A helical minibinder for a spore cortex-lytic protein

A surface made of strands, loops and a short helix presents a mixed chemical problem. Its partner must cover nonpolar side chains, accommodate acids and bases lying close together, and replace the hydrogen bonds that exposed backbone would otherwise make with water. Such a site on the spore cortex-lytic protein of an Oscillospiraceae bacterium was the target of an 83-residue minibinder. All structures and outcomes described here were computed, and none was confirmed by experiment.

Target sequence: MAEQGFITARVFSTDAQLPIEGANVTISQPSQNGTQLLASRLTDRNGNISPIAVDTPDRSESLQAGTPAPFTLVDITVDYPGYERILVENAQVFSGIVTQQNLVLIPLQERPQAWNLTEIFQVSAQNL

Starting binder: DDEERRELERMRRRFSQRMEEYQQLAEAFKKNGASEEDRKAFEKFLWRWFEFFKNRYSHLADDEGLEELFRQFEKFIKDFFGQ

In silico complex, binder last:
Amino acid sequence: MAEQGFITARVFSTDAQLPIEGANVTISQPSQNGTQLLASRLTDRNGNISPIAVDTPDRSESLQAGTPAPFTLVDITVDYPGYERILVENAQVFSGIVTQQNLVLIPLQERPQAWNLTEIFQVSAQNL
Amino acid sequence: DDEERRELERMRRRFSQRMEEYQQLAEAFKKNGASEEDRKAFEKFLWRWFEFFKNRYSHLADDEGLEELFRQFEKFIKDFFGQ
Repeated sequence: MAEQGFITARVFSTDAQLPIEGANVTISQPSQNGTQLLASRLTDRNGNISPIAVDTPDRSESLQAGTPAPFTLVDITVDYPGYERILVENAQVFSGIVTQQNLVLIPLQERPQAWNLTEIFQVSAQNL
Repeated sequence: DDEERRELERMRRRFSQRMEEYQQLAEAFKKNGASEEDRKAFEKFLWRWFEFFKNRYSHLADDEGLEELFRQFEKFIKDFFGQ
């Protein structure tokens, strides 16, 4: 019998403290065949993704005294055009628990040699 | 002009590196049997990233090398996702 925990994310920008719609959130973990992609989602208008189910060890594996609580590890990547990517390594997912990652993206700095102009990035999800 | 060429070289490298990363993620989707919903979300993100990059660096659009990379990326998205 497989048990599951859940992971989700909420993504904000530093420059406006507003949720980011359309950010790609990727959940992965190592496997026998290399890195296994569990899910990839876009954030909604509130910067959220739906919780992603992640298989966790059976609770029976922790019935012995002194045994650590079972969990599994996942990596989370958040990507959005014009912002630094975020990698959260080894996030713990416990059976029956929804774990939420609150992530704040930082705009990329540009130093093009042909540019000395101040330019404001406009993102497609902006409510203008 | 030498500074503009160096900037262009940096942009080509940055684009090429991201394209390779996204190609690797796409192959992982294929091997892992990702849901149609997940594949569509990733495709939508790739198009947004592509449009962002093109618009941000449109002043360099006359570079043949960068335009070839743009064509390769567009072809990759269309071929992988059946567009």

The binder faced the site with its first two helices. Each design was made from, and compared with, the best one so far, called the reference. Residues belong to the binder unless marked as the target's.

1. The first design carried F29→I/N32→Q/F52→Y. In helix 1, F29 had rested on target L37 and S40, and N32 on target Q36; in helix 2, F52 had covered target P81 and G82. The mutations boosted predicted affinity and were carried forward. I29 kept the contact with target L37, Y52 covered the same loop, and F42 now met target N24. Q32 formed a hydrogen bond to the backbone of target L37, plausibly through its longer reach, although no mutation could be credited individually.

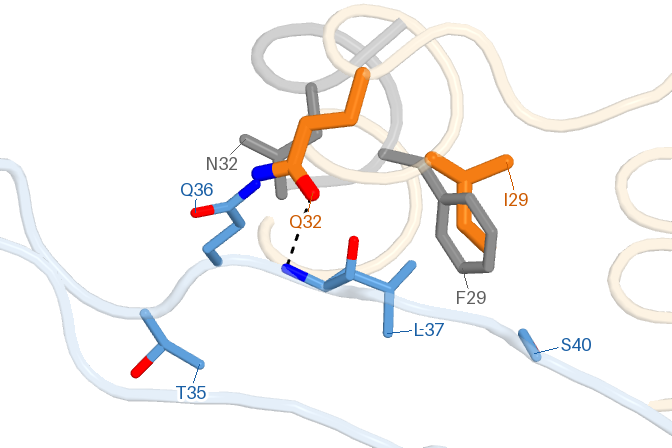
N32→Q and F29→I beside target T35, Q36, L37 and S40, with old side chains gray, new ones orange and target residues blue. The close-ups each come from a single predicted structure, whose polar contacts are dashed; the discussion ignores those that don't recur across predictions.

2. The mutations A41→S/W49→Y/D79→E altered helix 2, where A41 had touched target L42 and W49 target P81, and helix 3, where the binder's D79 had no steady partner. Predicted affinity decreased relative to the reference. The binder shifted, placing S41 against target R41 while Y49 stayed on target P81. The smaller ring may have covered that proline less well.

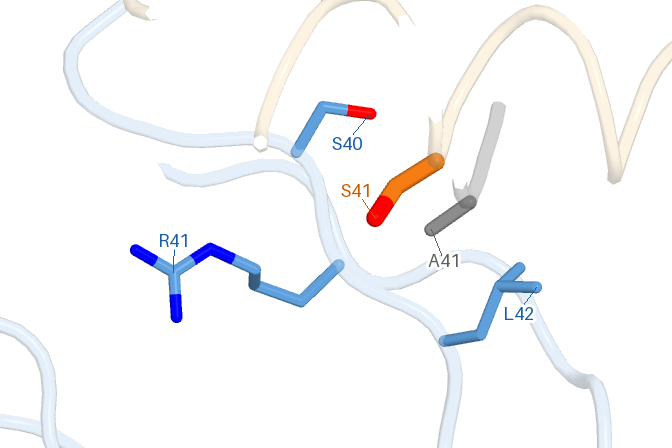
A41→S with target S40, R41 and L42.

3. E7→D/I29→V shortened two side chains of helix 1: E7 had made no lasting contact, and I29 had lain against target L37. Modeling suggested that the binder lost affinity. D7 reached target A114 and V29 still met target L37, but packing was lost between R18, F42 and W49 and target R85, N24 and P81, respectively. Small truncations had apparently loosened the fit elsewhere.

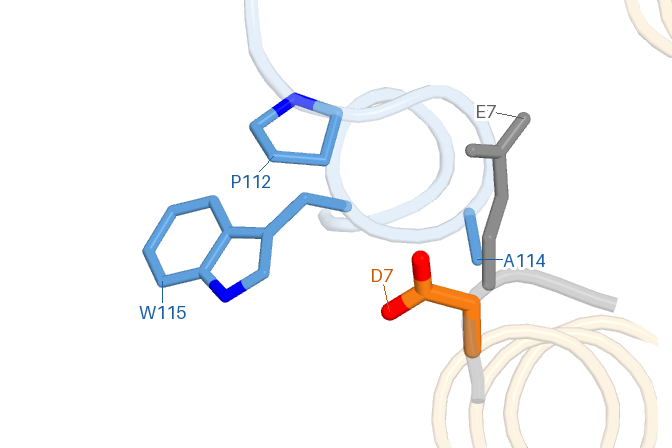
E7→D with target P112, A114 and W115.

4. Of the residues replaced in E7→V/R48→E/F53→L, only R48 in helix 2 had held the target, by a hydrogen bond to the backbone of target G22. The net prediction was poorer binding. V7 grazed target Q113 and N116, E48 grazed target P81, and L53 had no steady partner. The charge reversal at position 48 may have contributed, but the contacts did not settle the cause.

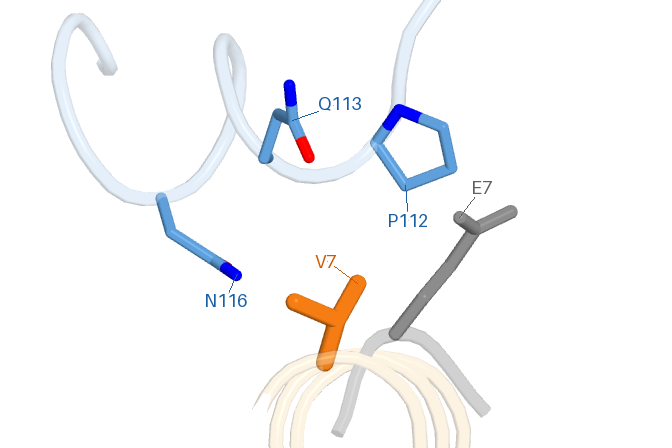
E7→V near target P112, Q113 and N116, with the old binder laid onto the new pose.

5. M11→I/Q32→E changed helix 1, where M11 had leaned on target W115 and Q32 had contacted target Q36 and L37, bonding to the latter's backbone. Computationally, this design bound less favorably than the reference. I11 lost its contact, and E32 only brushed target L37. Either loss could have mattered: isoleucine lacks methionine's flexible reach, and a carboxylate cannot donate hydrogen bonds as an amide does.

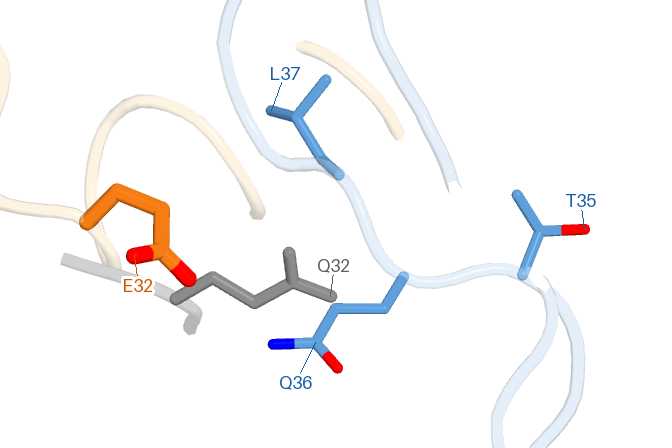
Q32→E with target T35, Q36 and L37.

6. E7→Q/D38→S removed two acids, the unengaged E7 and D38 of helix 2, which had formed a salt bridge with target R41. Predicted affinity went up, and this design became the reference. Q7 stayed free, whereas S38 settled against target A39 and S40 and hydrogen-bonded to target R41 and the backbone of target S40. E37 took over the salt bridge, and Q32 gained a bond to the backbone of target T35. The small hydroxyl side chain probably allowed a closer approach to the strand.

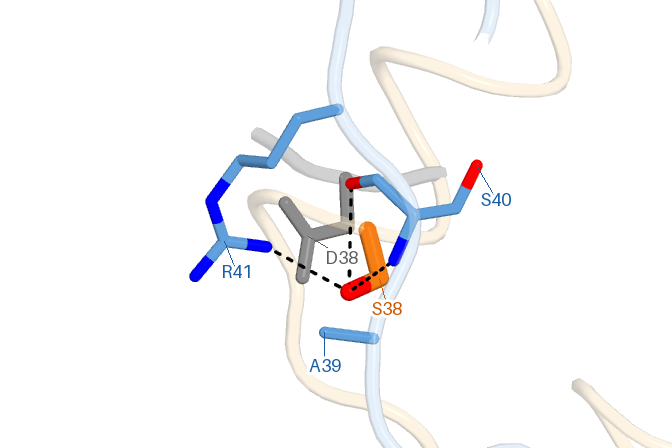
D38→S with target A39, S40 and R41.

7. Next came Q17→R/R18→K/R56→Q. In helix 1, Q17 had grazed target N116, while R18 had paired with target D79, lain against target R85 and bonded to the backbone of target W115. R56 in helix 2 had paired with target E110. The mutations compromised predicted affinity. R17 and Q56 found no stable partners, and K18 was left near the like charge of target R85 without a salt bridge. Lysine probably could not replace the broad guanidinium group, which bonds in several directions at once.

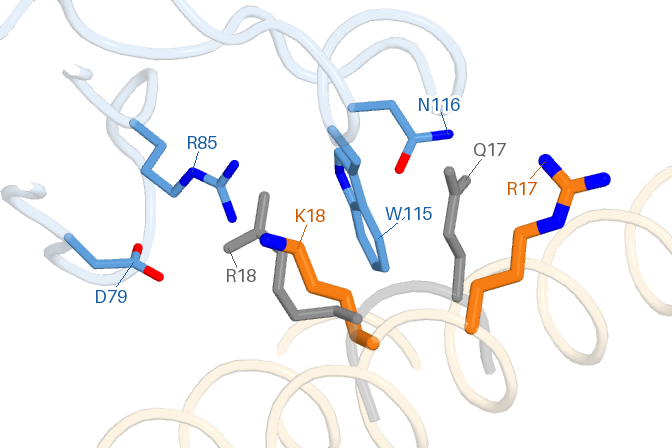
R18→K and Q17→R with target D79, R85, W115 and N116.

8. In R10→E/S35→P, R10 of helix 1 had lacked a steady contact, and S35, in the loop before helix 2, had only skimmed target R41. Computed affinity decreased sharply. Neither new residue engaged the target, but Q32 lost its hold on target T35 and Q36, and E37 its packing against target R41. Proline may have distorted the turn between them, although an effect of the charge reversal could not be excluded.

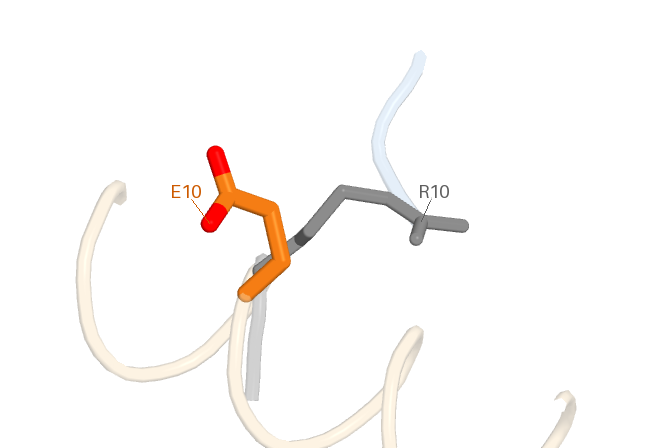
R10→E, with the old binder laid onto the new pose and no target residue close enough to draw.

9. A28→Y/Y52→F enlarged a helix 1 residue that had barely reached target L37 and removed the hydroxyl from the ring over target P81 and G82. Modeling suggested a large loss of affinity. Y28 spread across target L37, L38 and A39, bonding to the backbone of target L38, and F52 added target L108. However, the binder shifted, and Q32 lost its backbone bonds. The bulky Y28 may have made its contacts at the expense of more useful ones.

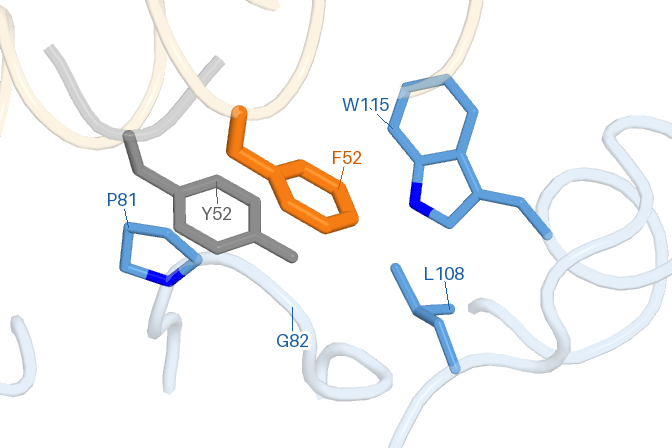
Y52→F with target P81, G82, L108 and W115.

10. Before R14→K/E37→R, R14 of helix 1 had rested on target W115, and E37 of helix 2 had paired with target R41. The overall prediction was much poorer binding. K14 preserved the tryptophan contact. R37 gained a hydrogen bond to target S50 but placed its positive charge beside target R41, and this exchange of attraction for repulsion was the likelier cause.

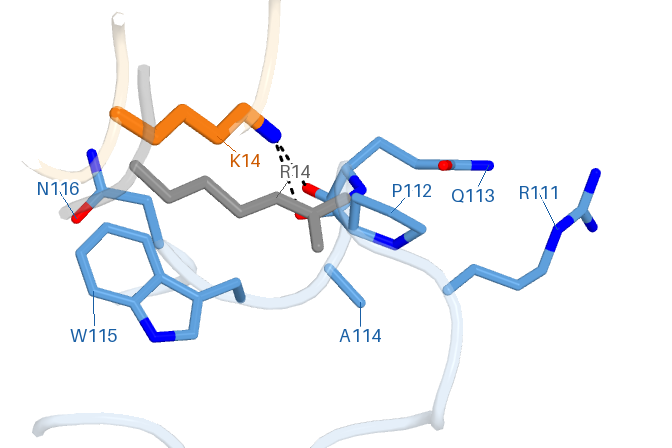
R14→K with the target segment from R111 to N116.

11. R48→T/F53→Q altered helix 2, where R48 had bonded to the backbone of target G22 and F53, in this reference, had touched target W115. Computationally, the design bound comparably to the reference, which was kept. T48 only brushed target P81, and Q53 stayed on target W115, although W49 lost contact with that tryptophan. The backbone bond of R48 thus appeared dispensable.

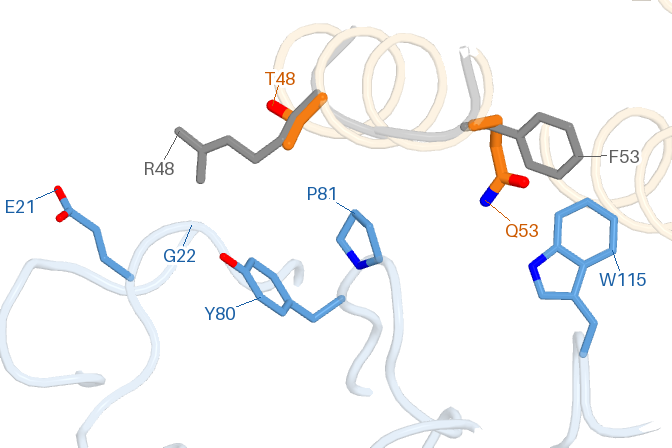
R48→T and F53→Q with target E21, G22, Y80, P81 and W115.

12. E21→G/R56→M replaced two charged residues, E21 of helix 1 having paired with target R85 and R56 with target E110. Predicted affinity went down. Neither replacement held a contact, the binder shifted, and W49 parted from target W115. E21 may have been needed to offset the positive charge where R18 met target R85, and glycine also tends to destabilize a helix.

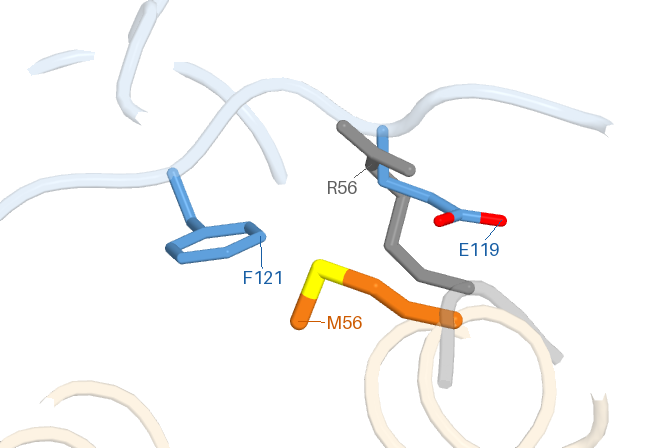
R56→M near target E119 and F121, with the old binder laid onto the new pose.

13. E21→L/Y52→Q changed the acid paired with target R85 and the ring covering target P81 and G82. The mutations severely compromised predicted affinity. The binder could not be placed reliably, so no new contacts could be assigned. Removing a charge partner and an aromatic surface together was a plausible cause, but their shares remained unknown.

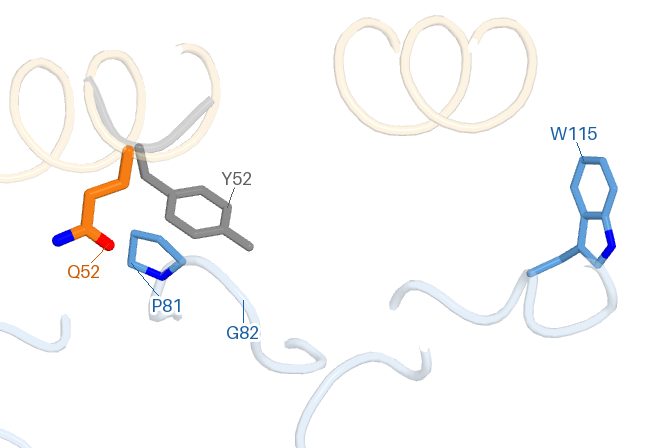
Y52→Q with target P81, G82 and W115.

14. In R14→F/W49→A/Y52→L, R14 had contacted target W115, W49 target P81 and W115, and Y52 target P81 and G82. Modeled affinity decreased. In a shifted pose, F14 met target L108, A49 scarcely reached target P81, and L52 kept only that proline. F53 also left target W115. Aromatic faces stack well on proline rings, so their removal probably left this loop poorly covered.

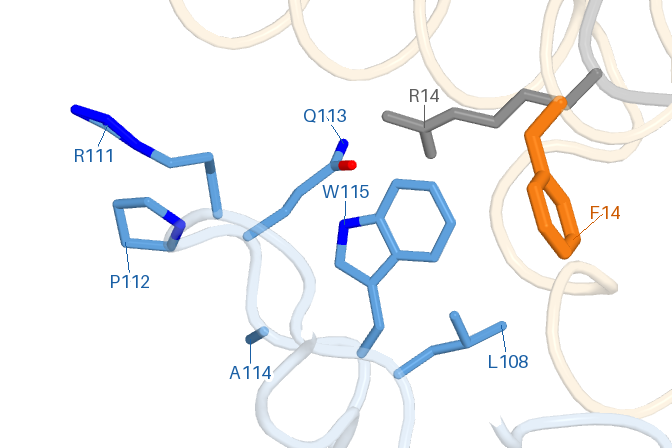
R14→F with target L108 and the target segment from R111 to W115.

15. Q17→Y/R18→K revisited the glutamine that had grazed target N116 and the arginine set among target D79, R85 and W115. Modeling suggested that the binder lost affinity. Y17 remained marginal. K18 kept the salt bridge to target D79 but neither the packing against target R85 nor the backbone bond, and W49 and F53 separated from target W115. Together with design 7, this implied that charge alone was insufficient at position 18.

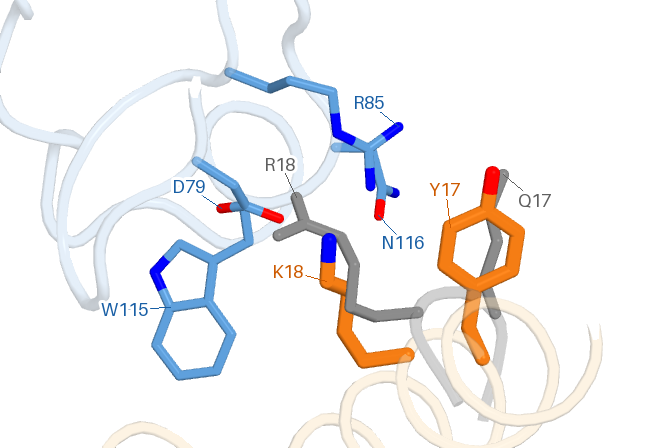
R18→K and Q17→Y with target D79, R85, W115 and N116.

16. R14→G/E37→Q removed a side chain lying on target W115 and neutralized the acid paired with target R41. On balance, predicted binding was about the same, and the reference stood. G14 hardly touched the tryptophan, while Q37 lay against target R41 and hydrogen-bonded to it. A neutral acceptor apparently sufficed, and the tolerance of glycine at position 14 pointed further to R37 as the liability in design 10.

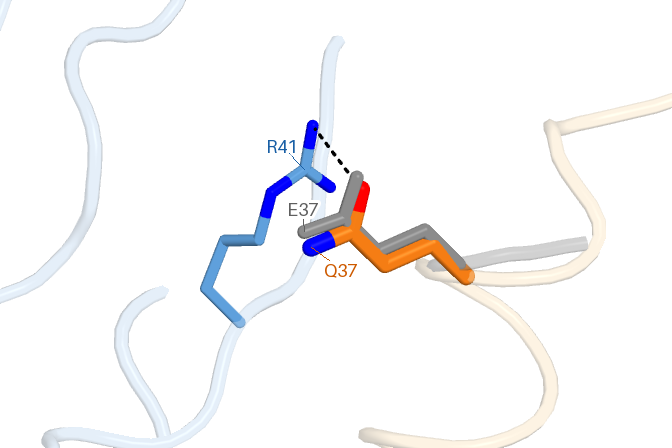
E37→Q with target R41.

17. Before A28→L/K44→E, A28 had just grazed target L37, and K44 of helix 2 had rested on target L42. Computationally, the design bound more favorably than the reference and replaced it. L28 reached target T35, E44 stayed on target L42, and R48 gave up its backbone bond. Unlike tyrosine in design 9, leucine added contact with the bonds of Q32 intact. E44 may also have suited the positive charge of target R41, though no salt bridge appeared and the two mutations were not separated.

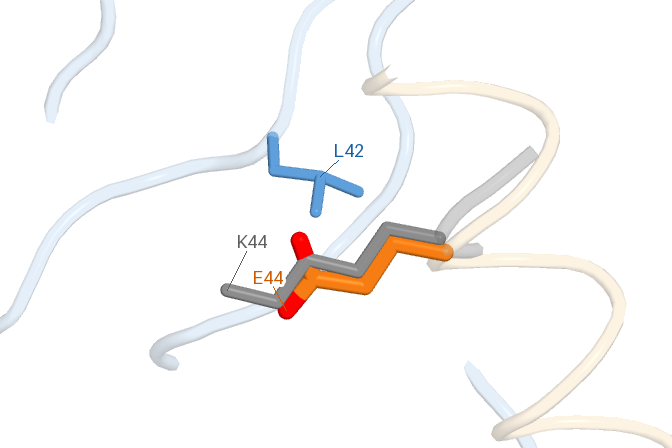
K44→E with target L42.

18. In Q32→N/A41→S/R56→Q, Q32 had touched target Q36 and bonded to the backbone of target T35 and L37. A41 had lain against target R41, and R56 had engaged both the charge and the backbone of target E110. Predicted affinity stayed about level, and the reference was retained. N32 kept target Q36 and L37, S41 kept target R41, Q56 disengaged, and F45 gained target L42. The R56 salt bridge therefore seemed expendable, which directed suspicion to the accompanying mutations in designs 7 and 12.

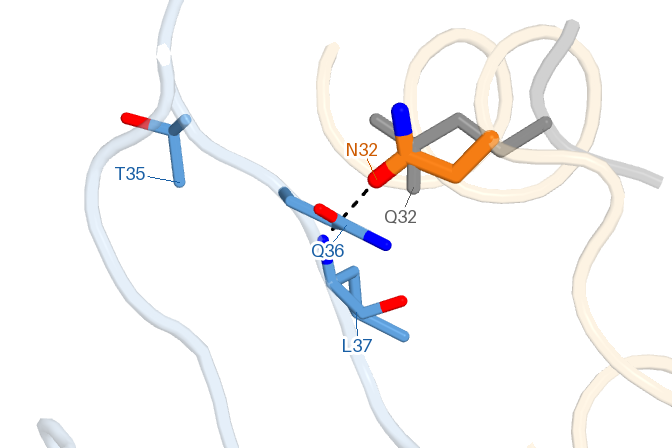
Q32→N with target T35, Q36 and L37.

19. R18→D/E37→Y/E44→Y replaced the arginine that by now contacted target D79, R85, W115 and N116, along with the acids lying on target R41 and L42, respectively. The mutations greatly compromised predicted affinity. D18 paired with target R85, and Y22 switched its hydrogen bond from target D79 to that arginine. Y37 and Y44 preserved the packing, but the salt bridge to target R41 was gone. The new ion pair probably could not repay the loss of the network around R18.

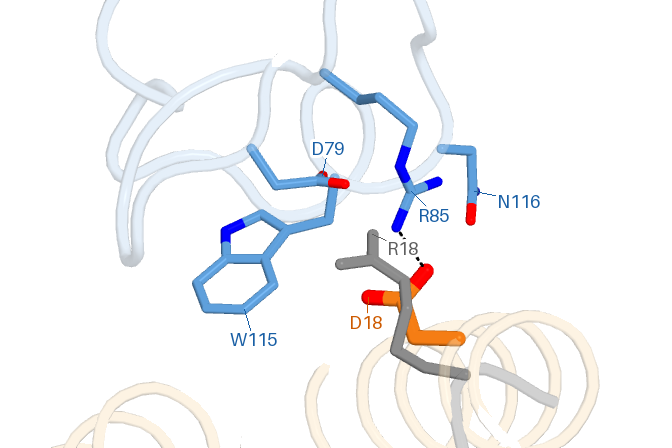
R18→D with target D79, R85, W115 and N116.

The best design overall was design 17, which had accumulated E7→Q/A28→L/F29→I/N32→Q/D38→S/K44→E/F52→Y. It was predicted to bind far better than the starting binder, with a confidently modeled interface.

Final binder: DDEERRQLERMRRRFSQRMEEYQQLAELIKKQGASEESRKAFEEFLWRWFEYFKNRYSHLADDEGLEELFRQFEKFIKDFFGQ

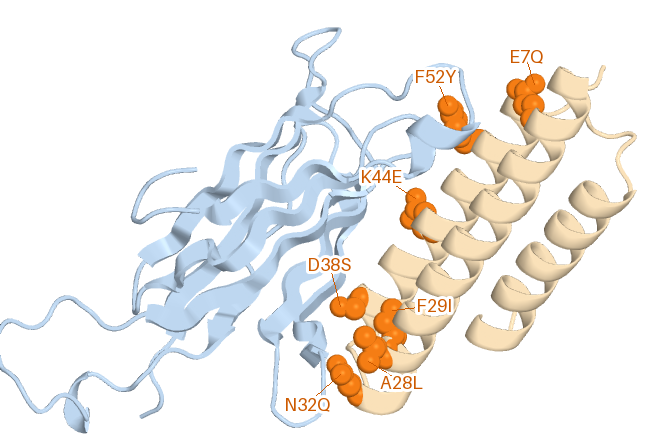
The whole final complex, with the target pale blue, the binder pale orange and side chains that differ from the start as orange spheres.

Because mutations always came in groups, the preferences of single positions remained inferences. Along the target strand from T35 to L42, the predictions favored aliphatic side chains at binder positions 28 and 29, an amide at 32 and a small hydroxyl at 38 to bond with backbone. They also favored an acid or amide at 37 facing target R41, and glutamate at 44. At target D79 and R85, they favored arginine at 18 supported by glutamate at 21, beside the unvaried Y22. Over the loop bearing target P81, they favored tryptophan at 49 and tyrosine at 52, beside the unvaried F45. Positions 14, 48, 53 and 56 tolerated some substitutions. The predictions disfavored designs with lysine or aspartate at 18, no acid at 21, a bulky ring at 28, an acid at 32, proline at 35, a positive charge at 37, or smaller side chains at 49 and 52.